Scientist: The target is the Rikenellaceae UPF0102 protein BHV63_08070: MSRTGELGAAGEELAVAWLRAHGFIIMDRNWRMGRYELDIVAARGDRVHFVEVKLRREGGLTRPEEAMTPAKGRALLRAANCYIETCGVMLDCQIDLIAVEYAPDGSTEVRYVPDAVTLRW

The starting nanobody, numbered sequentially, is: QVQLVETGGGLVQPGGSLRLSCTASGFTISGKFQTWYRQAPGKQRELVAVINGKTGKANYTDSVRGRFTISRDNTKNMVYLQMNSLKPEDTAVYYCNVMGLKSWGQGTQVTVSS

Predicted structure:
């Protein structure tokens, strides 16, 4: 089952697979509380990662990491803080981006951008 | 004072099982994420299992999924790791923890000899 008009669910599955292949444990997916939303909450080592997933067609004018606007970053920070308080996370945290780029032939590329939002904790 | 004590390690043949226990004192683990880590010789400590203290949902790295089971007893302030189908690559010192806690126990050695 996929979201209307989007390959978002498929893109998030690719991101989860990438994270698992690179030693992350997935703590939560598609976490929601009120207006707050987090795509993936993952852990590796002593750090919690709030991972935003962006799906882009290859050849777009804007690289996926450039789509992380200041407003989006602030929204993610607020959602992350809500998660931290609600779920009792007291480890160092960071907000990352996984970009899933589709080529015209249907192939995909997954790019991990660690610490895509600079946080002041 | 905060203390974590891991027990239950030992020497086991491939395919064998061990059950690790972790006793926490000086703080309460309920409502927090409880964890197991391991550190093989010459490698960095890695998280292998986590359980959400609020929901009870457990998650694992791919290398142990289906073989290891994390559980806890909040009333006894204890965390467990049931390890089945052990492989030589599982050889490591195992540590429990709670996410956010910066203190570590001494760990318990698990050795799986081929």
């Amino acid at each position: 089952m996929s979201r209307t008009g989007e390959l978002g669910a498929a893109g998030e599955e690719l991101a989860v697979a990438w994270l698992r292949a690179h030693g992350f444990i997935i703590m939560d997916r598609n976490w929601r509380m009120g207006r707050y939303e987090l795509d993936i909450v993952a852990a590796r080592g002593d750090r919690v990662h709030f991972v935003e997933v962006k799906l882009r067609r290859e050849g777009g004018l804007t690289r996926p990491e450039e789509a992380m606007t200041p407003a989006k970053g602030r929204a993610l920070l607020r959602a992350a803080n809500c998660y931290i308080e609600t779920c009792g996370v007291m480890l160092d945290c960071q907000i990352d981006l996984i970009a899933v780029e589709y080529a015209p032939d249907g192939s995909t590329e997954v790019r991990y951008v660690p610490d895509a939002v600079t946080l002041r904790w | 004072q905060v203390q974590l004590v891991e027990t239950g390690g030992g020497l086991v043949q491939p395919g064998g099982s061990l059950r690790l226990s972790c006793t926490a004192s000086g703080f309460t683990i309920s409502g927090k994420f409880q964890t197991w880590y391991r550190q093989a010789p010459g490698k960095q400590r890695e998280l292998v299992a986590v359980i959400n203290g609020k929901t009870g949902k457990a998650n694992y790295t791919d290398s142990v999924r289906g073989r290891f089971t994390i559980s806890r007893d909040n009333t006894k302030n204890m965390v467990y790791l049931q390890m089945n189908s052990l492989k030589p690559e599982d050889t490591a010192v195992y540590y429990c923890n709670v996410m956010g806690l910066k203190s570590w126990g001494q760990g318990t050695q698990v050795t799986v000899s081929s």

Which site are we considering?

Colleague: The target's strand residues I25 to D28, A43, R44, R47 and V48, helical R20 and C87, and loop residues G23, G45, D46 and G88 to D92. All structures and binding effects here are computed, not measured.

Scientist: Can F33L, in the nanobody's CDR1, be regarded as beneficial?

Colleague: No, it is predicted to be detrimental. Neither the starting design nor this variant docks convincingly, so contacts cannot explain why.

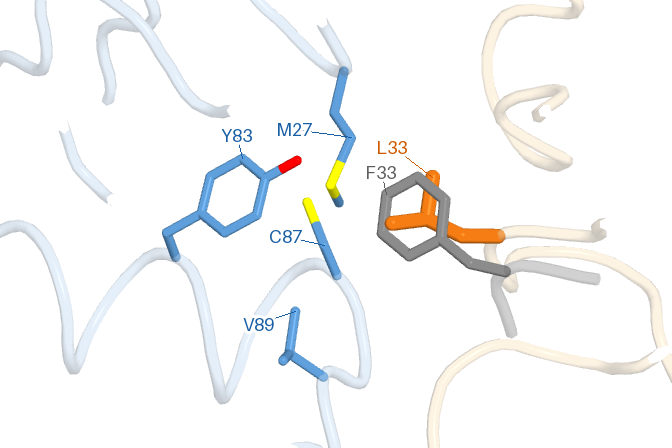
F33L near target M27, Y83, C87 and V89, with the old side chain gray, the new orange and target residues blue. Dashes in these pictures mark polar contacts in a single prediction; the text goes by what most predictions agree on, which may be fewer bonds.

Scientist: If V50F, in CDR2, were built, would it beat the incumbent, our best design so far?

Colleague: Probably not; it is expected to fall short. Docking remains too uncertain to say why the larger side chain fares worse.

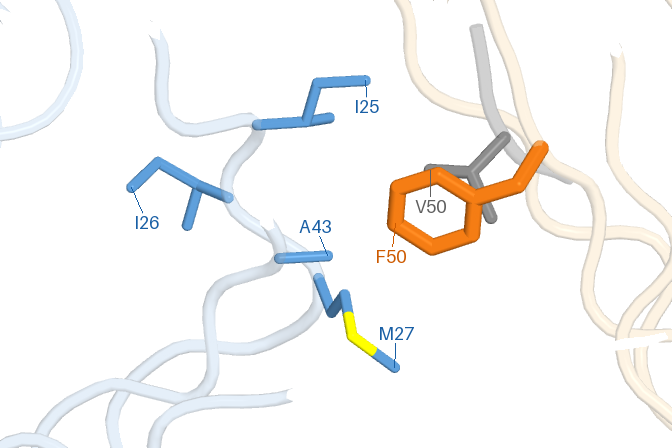
V50F near target I25, I26, M27 and A43.

Scientist: Will the target be bound less tightly after K32Y in CDR1?

Colleague: No, more tightly, by prediction. A credible pose emerges, with Y32 against the target's G88 and V89. An aromatic ring plausibly suits that nonpolar stretch better than charged lysine. K32Y stays.

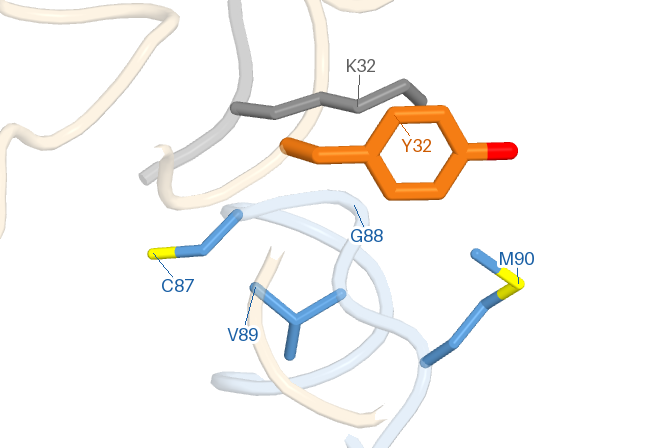
K32Y near target C87, G88, V89 and M90.

Scientist: Is N52V+L101F, spanning CDR2 and CDR3, an improvement?

Colleague: No, a large predicted step backward. N52 grazes the target's C87, L101 has no consistent partner, and the variant loses its defined pose. Neither substitution can be blamed individually.

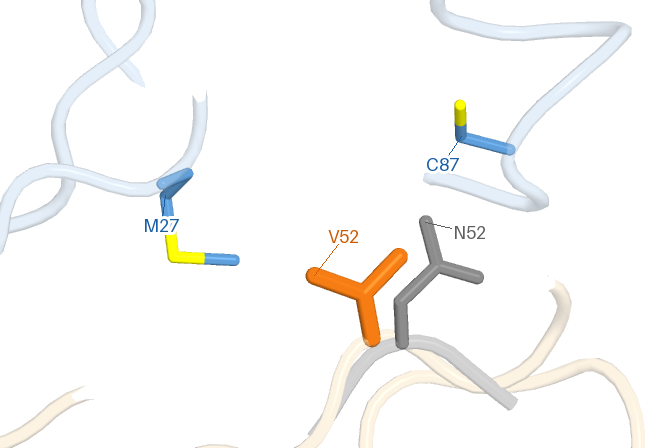
N52V near target M27 and C87.

Scientist: True or false: Y32I+M99G, in CDR1 and CDR3, strengthens binding.

Colleague: False; modelled binding weakens. Y32 rests against the target's G88 and V89, and M99 against its D46 and V48. Shrinking both probably removes useful surface, and docking becomes uncertain.

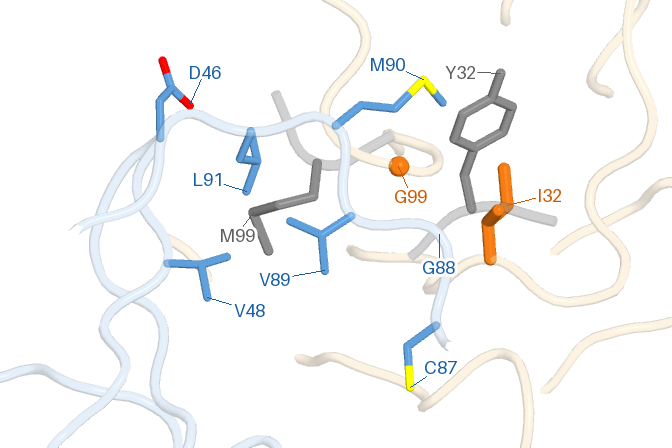
Y32I+M99G near target D46, V48 and C87 to L91.

Scientist: Is G31W, in CDR1, beneficial?

Colleague: No, it is computed to be detrimental. G31 skims the target's C87, G88 and V89, whereas tryptophan leaves no reliable pose. There may be little room here.

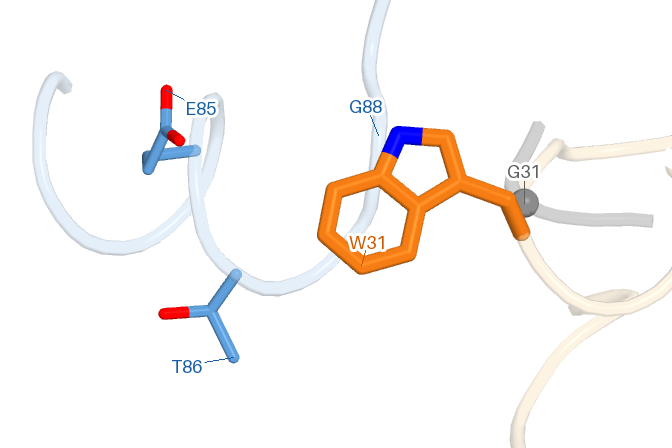
G31W near target E85, T86 and G88.

Scientist: Would G31Y beat the incumbent?

Colleague: Probably not; it is predicted to fall short. Glycine's light contacts again give way to uncertain docking. The loop may need glycine's small size or backbone freedom.

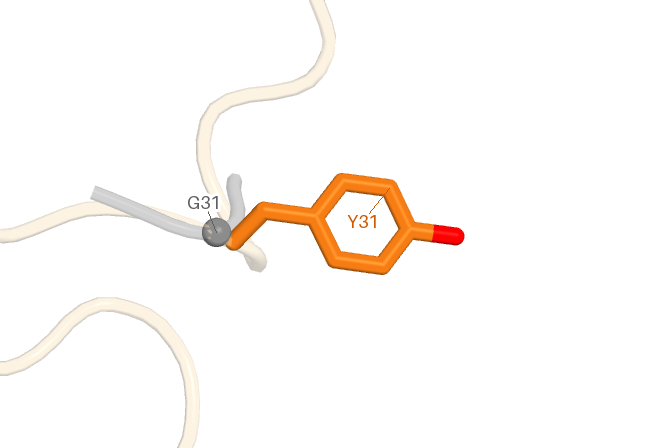
G31Y, with no target residue close enough to draw.

Scientist: Does G100K, in CDR3, loosen binding?

Colleague: No, predicted binding tightens. G100 only brushes the target's D46, M90 and L91, while lysine lies against M90. The nanobody's M99 gains contact with target M27 and a backbone hydrogen bond with M90, although Y32 leaves target V89. The loop seems better seated, and G100K is kept.

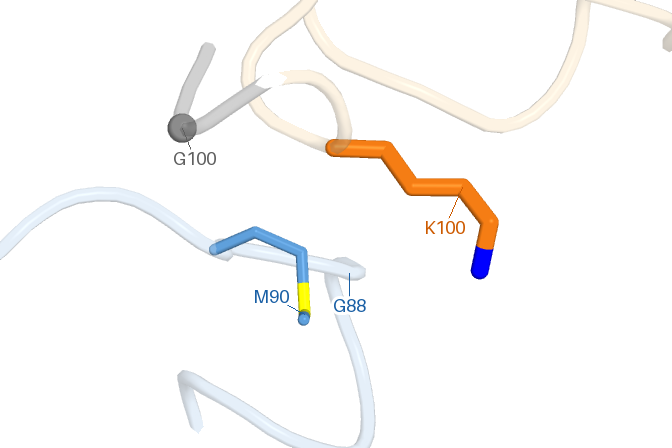
G100K near target G88 and M90, with the old binder laid onto the new pose.

Scientist: Is M99L an improvement?

Colleague: No, a predicted step backward. Leucine keeps the backbone bond to target M90 and contact with L91, but loses M27 and V48. Methionine's longer, unbranched chain probably reaches where leucine cannot.

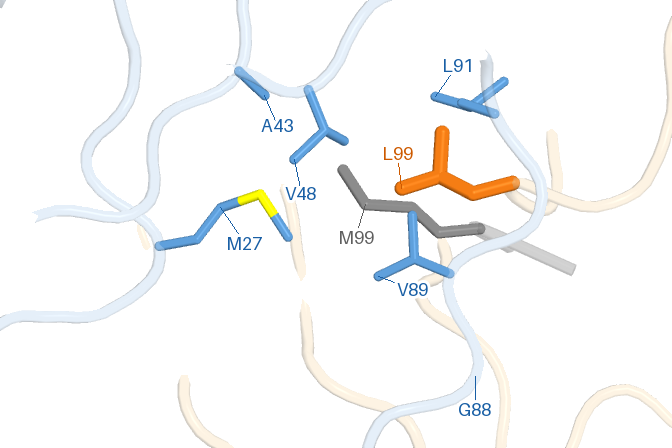
M99L near target M27, V48, V89 and L91.

Scientist: True or false: K100Q strengthens binding.

Colleague: False; modelled binding gets much weaker. Lysine's contact with target M90 goes, along with any dependable pose. Since glycine also does worse than lysine, length or positive charge may matter.

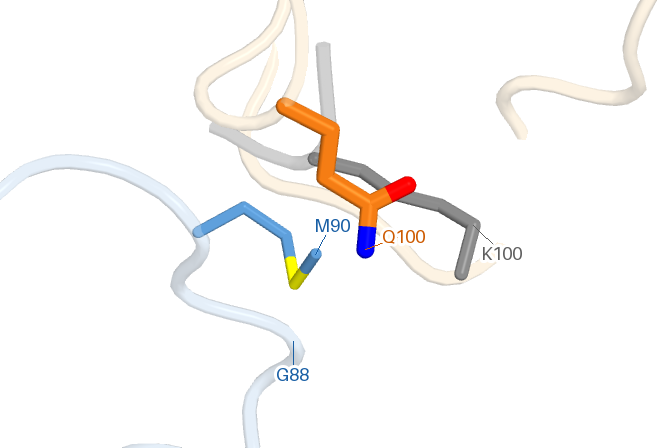
K100Q near target G88 and M90.

Scientist: Can K102R, in CDR3, be considered beneficial?

Colleague: Yes, it is predicted to help. Arginine preserves lysine's salt bridge with target D92, and also nestles against M90 and hydrogen-bonds to its backbone. Its broad guanidinium group can serve several partners, which likely explains the gain. K102R is carried forward.

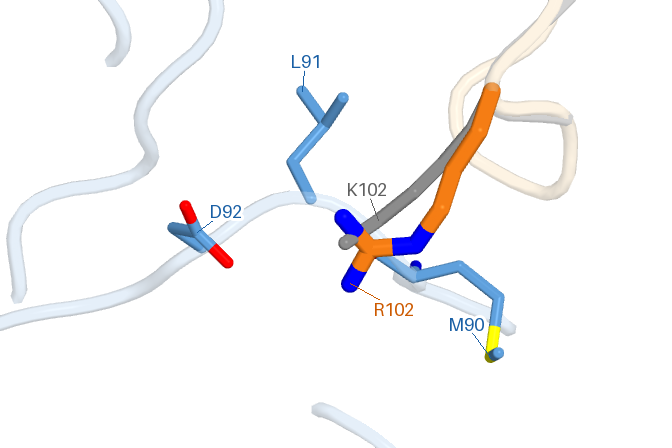
K102R near target M90, L91 and D92.

Scientist: Would F33Y+M99L beat the incumbent?

Colleague: Probably not; it is expected to fall far short. F33 touches the target's M27, Y83 and C87, while M99 touches M27 and L91 and bonds to M90's backbone. The variant has no settled pose. A hydroxyl may suit that largely nonpolar patch poorly, but M99L already hurts alone, so tyrosine's share is unclear.

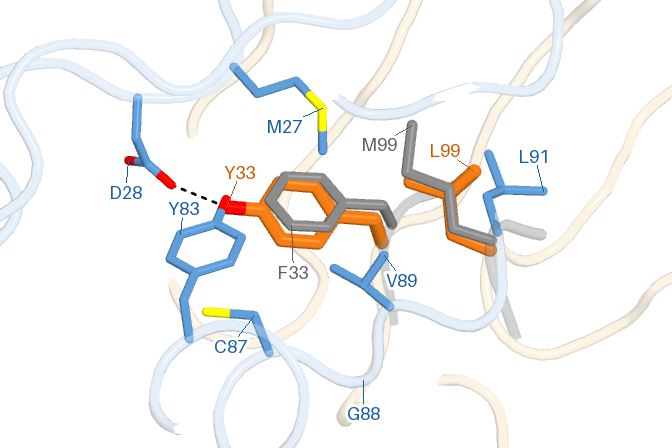
F33Y+M99L near target M27, Y83, C87, V89 and L91.

Scientist: On this incumbent, does G31W loosen binding?

Colleague: Yes, predicted binding is far looser. G31 has no lasting contact here, and tryptophan merely grazes target C87. Those contacts don't explain so large a loss.

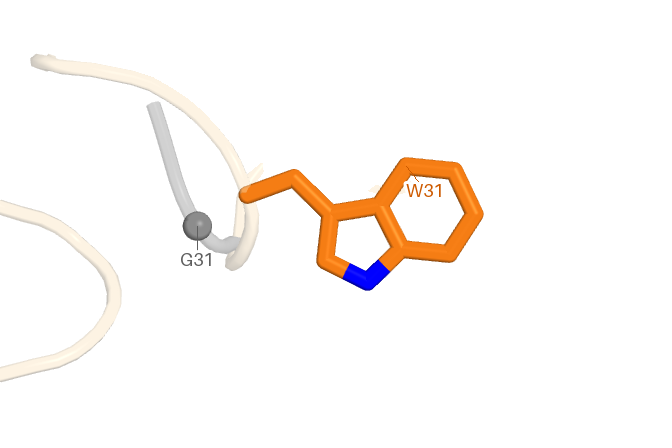
G31W, with no target residue within drawing range.

Scientist: Is Q34I+N59S, in CDR1 and CDR2, an improvement?

Colleague: Yes, a predicted improvement. Position 34 has no regular partner either way. N59 touches target I26 and hydrogen-bonds to its backbone, whereas serine meets M27.

The pose also shifts. The nanobody's G31 gains a backbone hydrogen bond with target M90, Y32 moves from target G88 to M90, F33 trades target Y83 for V48, and M99 leaves target M27. That reseating may underlie the gain, but neither substitution earns separate credit. Both stay.

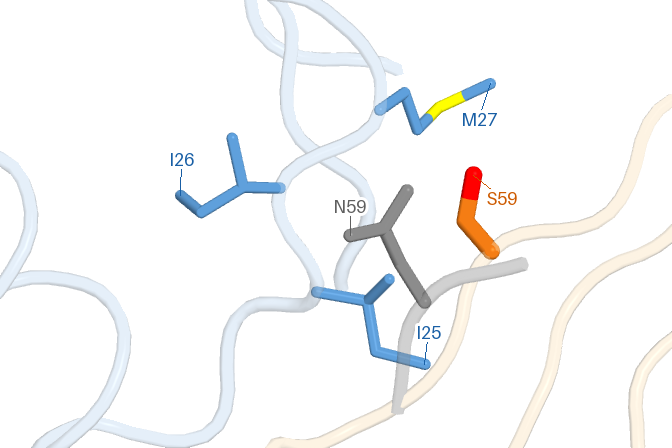
N59S near target I25, I26 and M27.

Scientist: True or false: G31W strengthens binding in the shifted pose.

Colleague: False; computed binding gets much weaker. Glycine's backbone bond with target M90 disappears as docking turns unreliable, again suggesting that this loop tolerates bulk poorly.

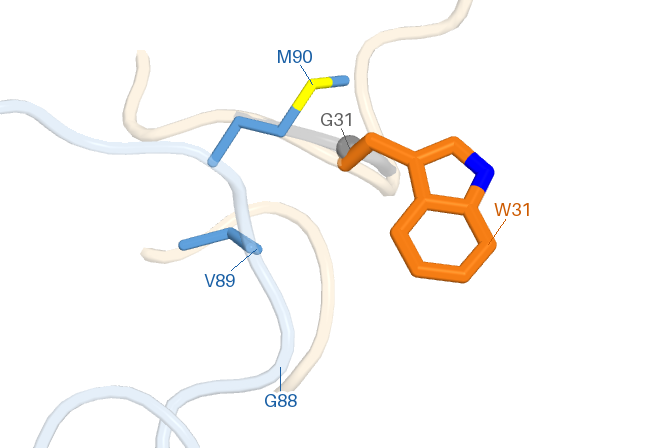
G31W near target G88, V89 and M90, with the variant laid onto the earlier design's pose.

Scientist: Is T28S+M99L, in CDR1 and CDR3, beneficial?

Colleague: No, it is predicted to be strongly detrimental. T28 has no steady partner, M99 now lies against the target's D46 and R47, and the variant lacks a convincing pose. Leucine is the likelier culprit, given its earlier showing, though T28S is never tested alone.

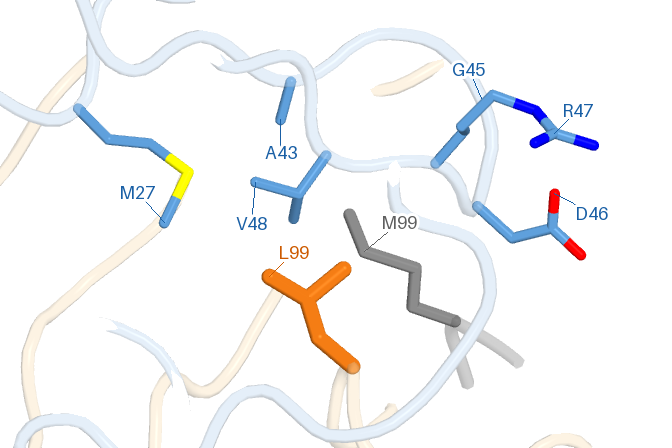
M99L near target M27, D46, R47 and V48.

Scientist: Which design comes out best?

Colleague: The one carrying K32Y+Q34I+N59S+G100K+K102R, with a confidently modelled interface and far better predicted binding than the start: QVQLVETGGGLVQPGGSLRLSCTASGFTISGYFITWYRQAPGKQRELVAVINGKTGKASYTDSVRGRFTISRDNTKNMVYLQMNSLKPEDTAVYYCNVMKLRSWGQGTQVTVSS

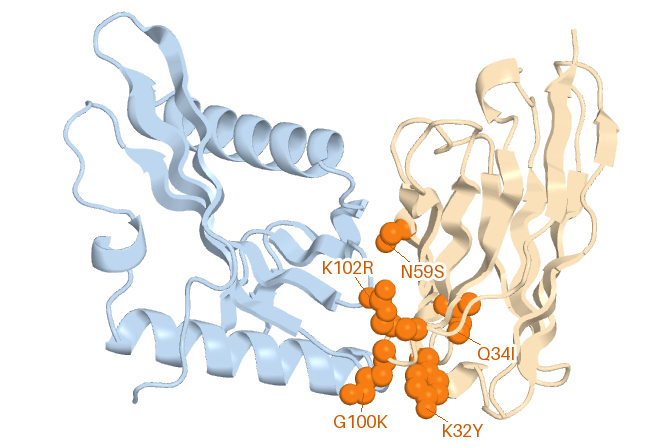
The final complex, target pale blue and binder pale orange, with side chains that differ from the start as orange spheres.

Scientist: So what does this target want from a binder?

Colleague: The predictions favor a hydrophobic core, with the nanobody's F33 against target M27, V48, C87, V89 and L91. Target M90 takes aromatic Y32 alongside it and a backbone bond from G31. CDR3 does best with flexible methionine at 99 and long, positive side chains at 100 and 102. In the final model, K100 pairs with target D92, and R102 with target D46.

Around that core, the nanobody's L47, V50 and T61 cover target I25, and S59, introduced together with I34, meets target M27. Its Y37 and N52 hydrogen-bond to the backbone of target G45 and C87, respectively, while K57 and D62 form salt bridges with target D28 and R20. Most of these outer contacts are not tested individually.

The predictions argue against aromatic bulk at 31, leucine at 99 and glutamine at 100. Leucine at 33 and phenylalanine at 50 also fare worse, though only in a design without a settled pose.